Engineer: The target is a DUF3173 domain-containing protein from Bacillota: MYKNNMVSRVDLEKLGFKKHQATTIIRQAKLKLVNSGVAYYNNKRVGIVPRKIVEEIIGVPLESEE

The starting binder is a nanobody: EVQLVESGGGLVQPGGSLTLSCAASGFTISGLSLAWYRQAPGKKRELVAGILADGSTYYMDSVKGRFTISRDNAKNSVYLQMNSLRAEDTAVYYCATIYRYLGISTAVWGQGTLVTVSS

Structure prediction before any mutation:
Amino acid sequence: MYKNNMVSRVDLEKLGFKKHQATTIIRQAKLKLVNSGVAYYNNKRVGIVPRKIVEEIIGVPLESEE
Amino acid sequence: EVQLVESGGGLVQPGGSLTLSCAASGFTISGLSLAWYRQAPGKKRELVAGILADGSTYYMDSVKGRFTISRDNAKNSVYLQMNSLRAEDTAVYYCATIYRYLGISTAVWGQGTLVTVSS
């Protein structure tokens, strides 16, 4: 986790987030990126997002595994 | 200065309980998320439990039902109630948050408190 720059819903579930929490966090991260001008993330099929954006959403550090 | 300080660690028998405290100074925790992490000897630091700004909580699977995170904004503190402790819970426990000041986000970590679960 601490060396991985990208985060998926499954990664969040492994950390202890409930499925709906993890889904909401990924959706919020994608919206934040779209609103900042990165249209790639306006796509339901995109399921990974930058770790730093997730940290901004959740407000705590994510310690990357390996 | 911006600081988190953990306390409440100690030696406890298996099946016992401890309450950890994390006190913030130099900033207010109201409106922030905080989380507890632990690092056992020779292992990576791992996320244990967190409380989001909206009050929702999450827990790693191995502590669900045994650990409870809570916050008291008036005391500027976060707590981890640990019940039914097991030897594998032995670790240094840290609290952390992301603090934003002047547009810069910085992780703030405490120095840790040692929990030893042993017969």

Where do they meet?

Analyst: All structures and binding effects here come from prediction, not laboratory measurement. The site centres on target I58, at a helix end, and the following loop, G59 to E65. Binder S33 and A35 in CDR1, A96 and I98 in CDR3, and framework Y37 and W109 line this stretch. Binder K44 and R45 form salt bridges with target E65 and E63, while CDR2 reaches target F17, Q21 and I58. Numbering is sequential, not an antibody scheme.

Engineer: Call the best design so far the parent. Binder S56 grazes target Q21, while binder I98 packs against target E55, G59, V60 and P61. Does the S56H, I98W mutant lose affinity?

Analyst: Yes, predicted affinity falls sharply. No reliable pose emerges. Tryptophan may be too bulky against the target loop, though either replacement could be responsible.

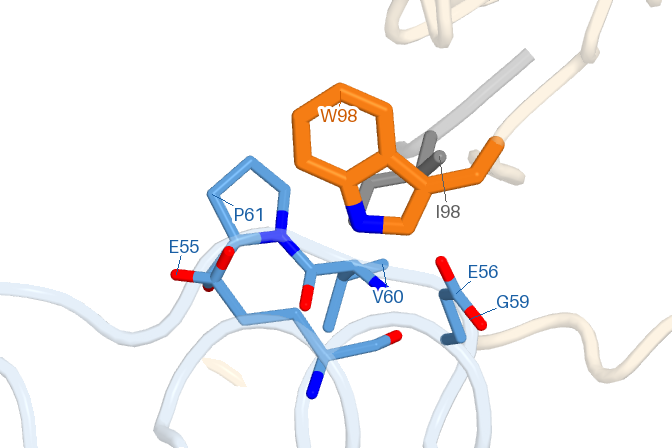
I98W near target E55, V60 and P61, with the old side chain gray, the new one orange and target residues blue. Dashes in these pictures mark polar contacts in a single prediction; the description keeps to bonds found in a majority of the models.

Engineer: Binder S33 hydrogen-bonds to the backbone of target I58, a residue binder L52 also contacts. What is expected of S33L with L52M?

Analyst: Probably much weaker binding. The binder's placement is uncertain. Leucine cannot supply serine's side-chain hydrogen bond, which may contribute.

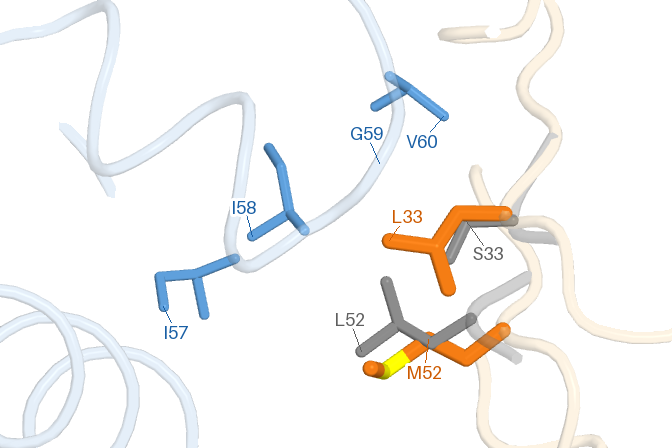
S33L and L52M laid onto the parent's pose, near target I58 and G59.

Engineer: Binder L34 brushes target V60, and binder A96 rests on target P61. Might L34N with A96I bind more poorly?

Analyst: Yes, poorer binding is expected. No dependable complex appears. Isoleucine could crowd the proline, or polar asparagine could unsettle the nanobody's core.

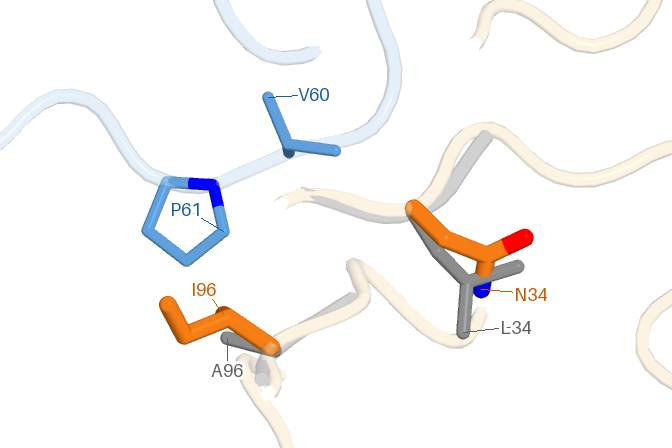
A96I and L34N laid onto the parent's pose, near target V60 and P61.

Engineer: Binder L52 lies against target I58, and binder A107 skims target P61. With L52G and A107S, would the binder hold more firmly?

Analyst: Yes, more firmly in the prediction, and this mutant becomes the parent. G52 makes no consistent contact and S107 still only skims the proline, so the contacts do not explain the gain.

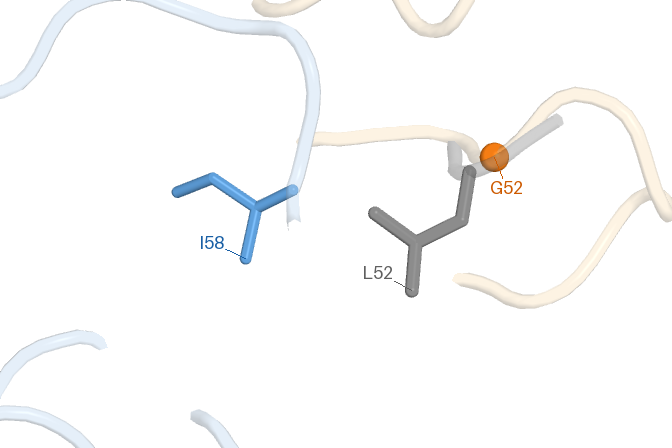
L52G beside target I58.

Engineer: Binder T97 and S107 both graze target P61, the former also target G59. Does T97D with S107T lose affinity?

Analyst: Yes, a large loss is predicted. The pose is unresolved; one possible cause is the cost of partly burying aspartate's charge.

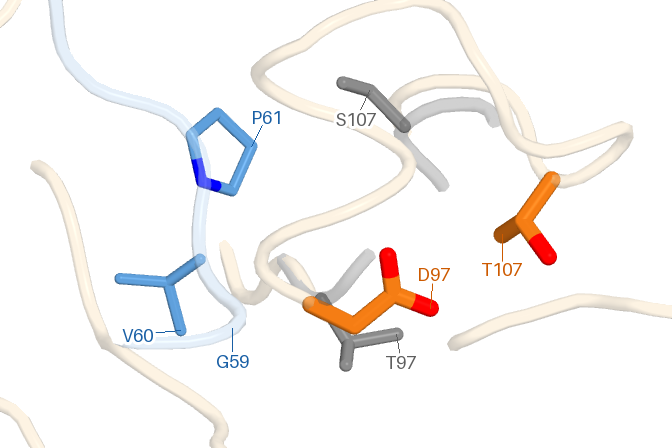
T97D and S107T laid onto the parent's pose, near target G59 and P61.

Engineer: Binder Y58 leans on target F17, and binder I98 covers the target loop. What is the expected outcome of Y58T with I98Y?

Analyst: Probably greatly diminished binding. There is no trustworthy pose. Threonine may cover the phenylalanine poorly, and tyrosine may not fit where isoleucine does.

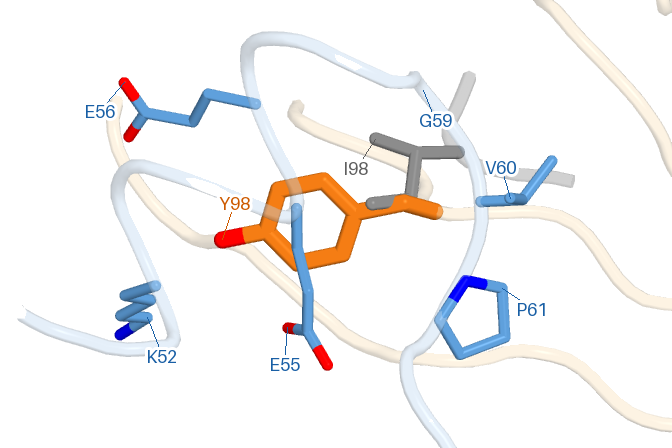
I98Y near target E55, V60 and P61.

Engineer: Binder S33 bonds to target I58's backbone, and binder Y58 meets target F17. Might S33G with Y58H bind more poorly?

Analyst: Yes, weaker binding is expected. H58 keeps the phenylalanine contact, but G33 only brushes target I58, G59 and V60. The missing hydrogen bond is a plausible cause.

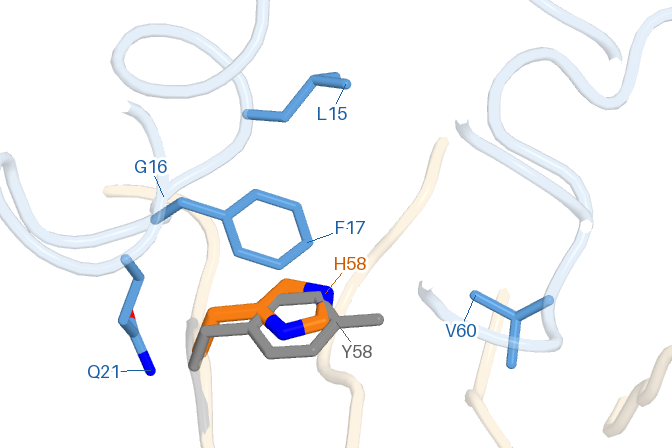
Y58H near target G16, F17 and Q21.

Engineer: Suppose leucines face target F17 and the target loop instead. With Y58L and I98L, would the binder hold more firmly?

Analyst: No, far less firmly, as modelled. Both leucines keep the old contacts, including binder 98's backbone hydrogen bond to target G59. Binder K64 now approaches target K18, so repulsion may contribute, as may a poorer fit.

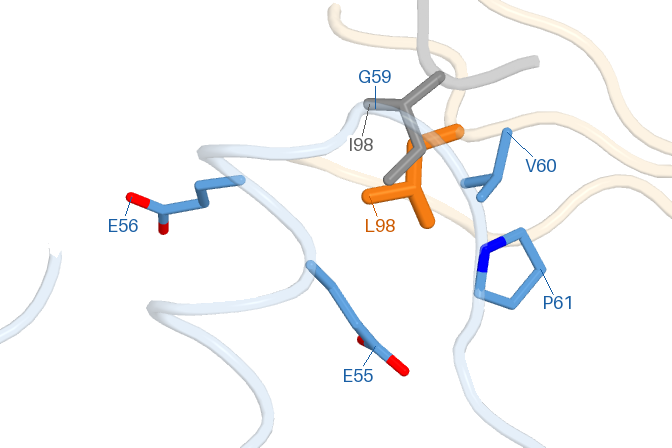
I98L near target E55, G59, V60 and P61.

Engineer: Binder S33 has its bond to target I58, while binder T106 has no stable contact. Does S33G with T106E lose affinity?

Analyst: Yes, computed affinity drops steeply. No clear pose forms. Both S33G mutants fare worse, which suggests the hydroxyl matters, though neither isolates it.

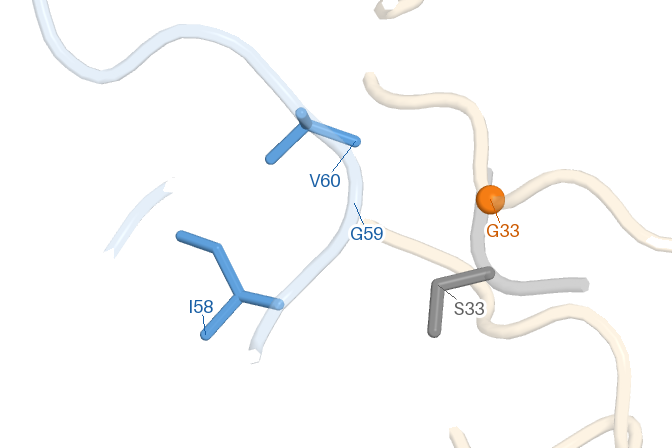
S33G near target I58, G59 and V60.

Engineer: Binder S33 also nestles against target G59, and binder Y58 against target F17. What is expected of S33H with Y58R?

Analyst: Probably much poorer binding. The arrangement is uncertain. Histidine may crowd the target backbone, while arginine brings charge to a nonpolar contact.

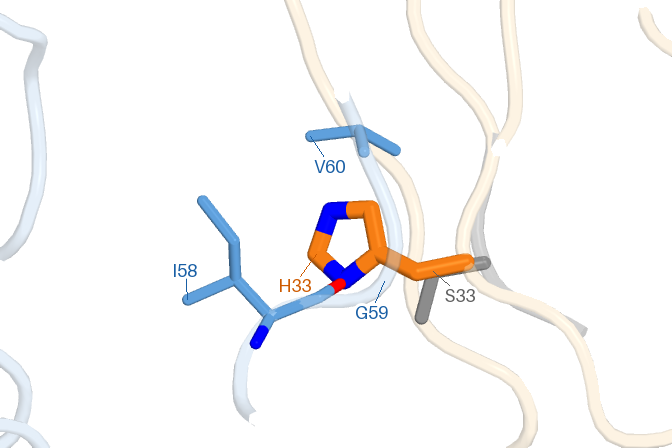
S33H laid onto the parent's pose, near target I58 and G59.

Engineer: Binder S33 and A35 sit against target G59 and V60 respectively. Might S33E with A35I bind more poorly?

Analyst: Yes, far poorer binding is expected. The binder has no settled position. Both side chains grow, perhaps holding the target loop away.

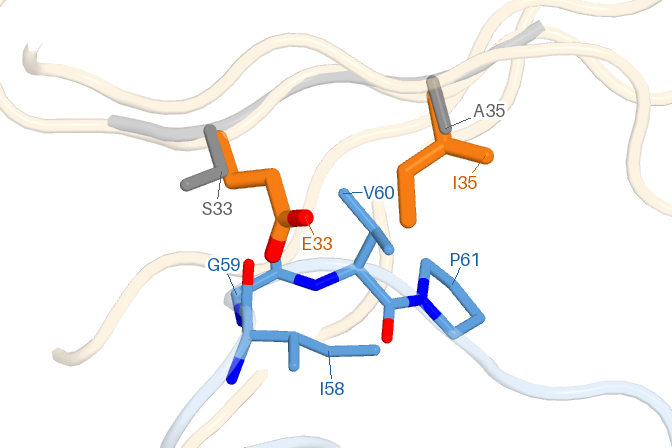
S33E and A35I laid onto the parent's pose, near target G59 and V60.

Engineer: Binder A35 and I98 share target V60. With A35G and I98R, would the grip be firmer?

Analyst: No, the predicted grip is much weaker. No convincing complex emerges. Removing a methyl group and adding a charge probably spoils the valine's nonpolar surroundings.

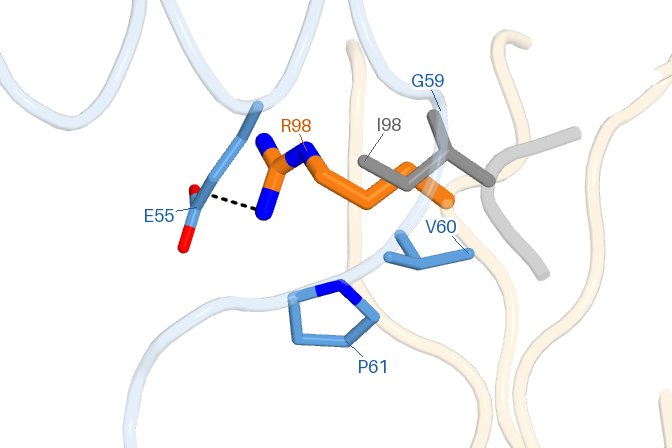
I98R near target E55, V60 and P61.

Engineer: Binder S33 and I98 both contact target G59. Does S33T with I98N lose affinity?

Analyst: Yes, the modelled loss is large. The pose is unreliable. Threonine keeps a hydroxyl, but its extra methyl may intrude, and asparagine may be too polar to replace isoleucine.

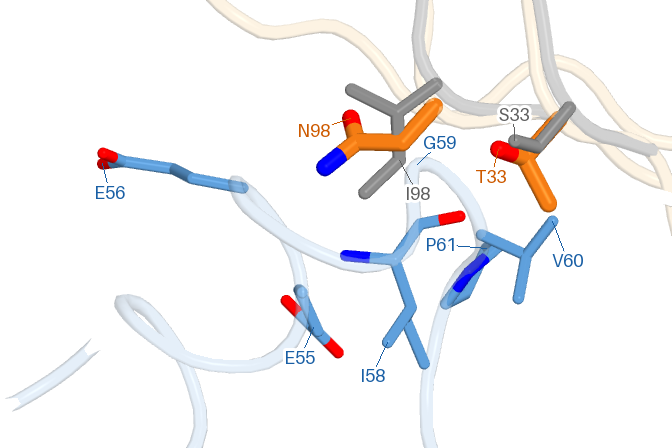
I98N and S33T laid onto the parent's pose, near target I58 through P61.

Engineer: Neither G52 nor Y101 of the binder touches the target consistently. What is expected of G52F with Y101P?

Analyst: Probably improved binding, and this mutant becomes the parent. F52 packs against target F17 and I58, plausibly bridging two hydrophobic side chains. P101 makes no lasting contact but could shape CDR3, so the credit cannot be separated. The gain comes despite binder R100 nearing target K32, another positive charge.

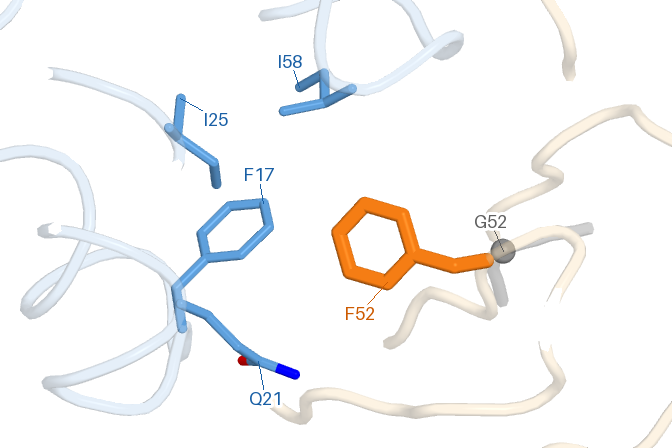
G52F near target F17, Q21, I25 and I58.

Engineer: Binder F52 now spans target F17 and I58, and binder S105 grazes target E56. Might F52I with S105T bind more poorly?

Analyst: Yes, much poorer binding is expected. I52 merely brushes target F17 and Q21, and T105 has no stable contact. Binder R100 leaves target K32 for target E56, but the lost ring packing seems to outweigh that relief.

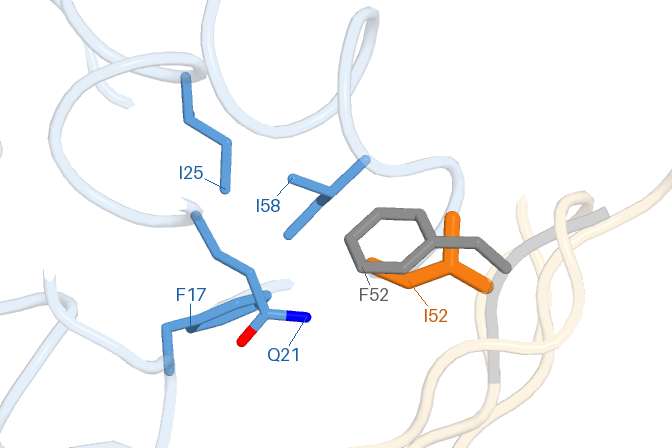
F52I near target F17, Q21 and I58.

Engineer: Binder F52 has those same two partners, and binder T97 skims target G59 and P61. With F52Y and T97F, would the binder hold more firmly?

Analyst: No, far less firmly by prediction. Y52 retains target I58 but loses target F17, while F97 only grazes the loop. The added hydroxyl may displace the ring, or the bulk at 97 may disturb CDR3.

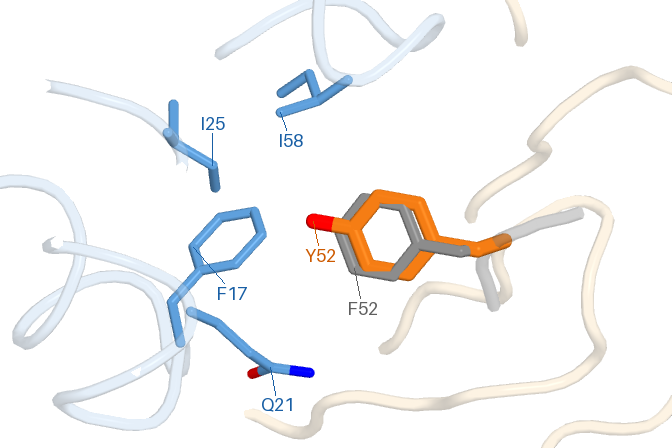
F52Y near target F17, I25 and I58.

Engineer: Binder S56 lightly touches target Q21, as binder T97 does the target loop. Does S56E with T97N lose affinity?

Analyst: Yes, predicted affinity is far lower. No credible pose remains, and such faint original contacts do not explain why.

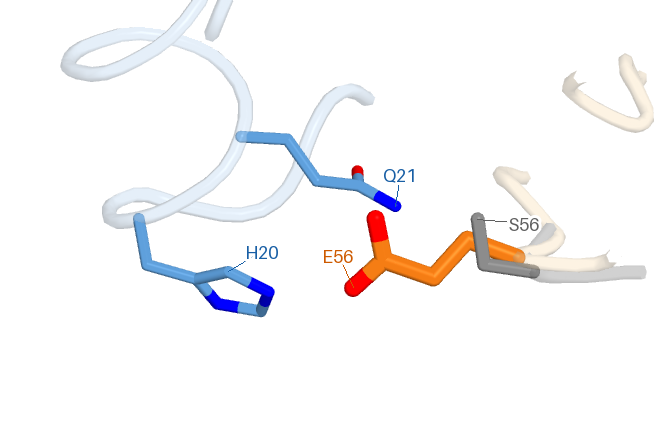
S56E laid onto the parent's pose, near target H20 and Q21.

Engineer: Binder Y58 rests on target F17, and binder S107 brushes target P61. What is expected of Y58D with S107D?

Analyst: Probably severely weakened binding. Placement is uncertain. Aspartates likely make poor partners for these nonpolar rings.

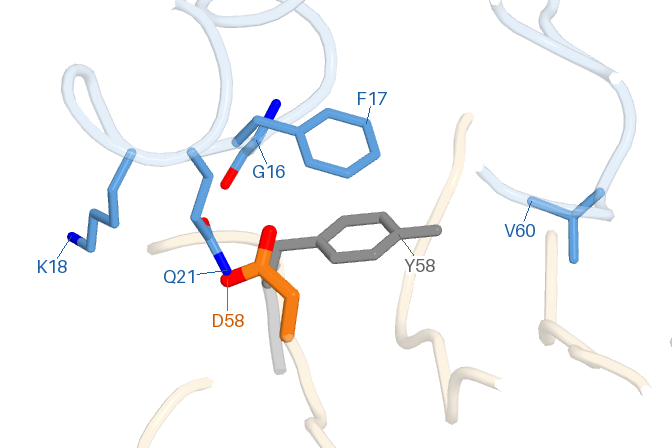
Y58D near target F17, K18 and Q21.

Engineer: Binder F52 contacts target F17 and I58, and binder Y59 grazes target L15 and G16. Might F52G with Y59L bind more poorly?

Analyst: Yes, far weaker binding is expected. G52 has no steady partner, and L59 just skims target G16. Binder Y37 and K44 gain packing against target E63 and E65, and binder R100 leaves target K32, apparently too little to offset losing the ring.

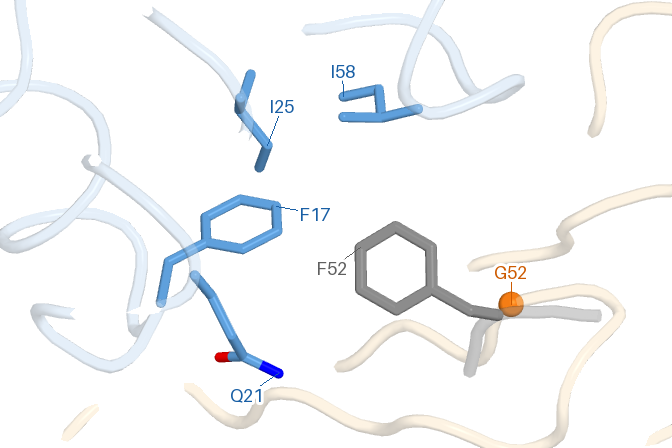
F52G near target F17, I25 and I58.

Engineer: Which design is best overall?

Analyst: The one carrying L52F, Y101P and A107S, predicted to bind far better than the start, with a confidently modelled interface: EVQLVESGGGLVQPGGSLTLSCAASGFTISGLSLAWYRQAPGKKRELVAGIFADGSTYYMDSVKGRFTISRDNAKNSVYLQMNSLRAEDTAVYYCATIYRPLGISTSVWGQGTLVTVSS

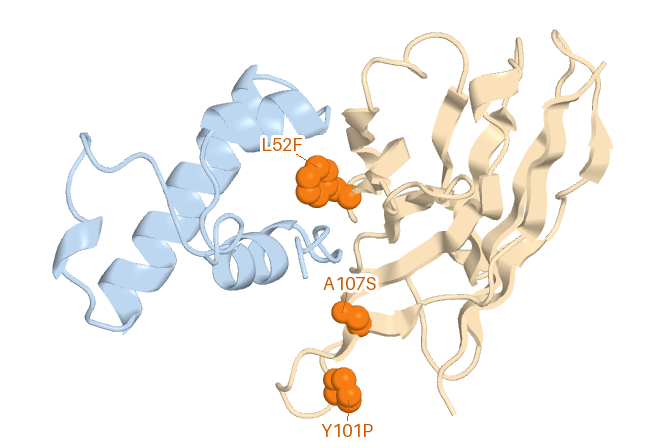
The whole final complex, with the target pale blue, the binder pale orange and side chains that differ from the start as orange spheres.

Engineer: What does this target want from a binder?

Analyst: The predictions favor a close fit along target I58 to P61. On the binder, that means a small hydrogen-bonding serine at 33, alanines at 35 and 96, and isoleucine at 98 covering the loop. Binder Y37 and W109 lie against target P61, with the tyrosine bonding to its backbone.

They also favor aromatic binder residues at target F17: tyrosine at 58, and phenylalanine at 52, which also reaches target I58. Binder T57's backbone bond to target Q21 and binder K44's salt bridge to target E65 add polar support.

Replacements come in pairs here, so individual preferences are inferences. Still, the predictions argue against enlarging binder 33, 35 or 96, removing the hydroxyl at 33, or replacing binder F52, Y58, T97 or I98, even with something chemically similar.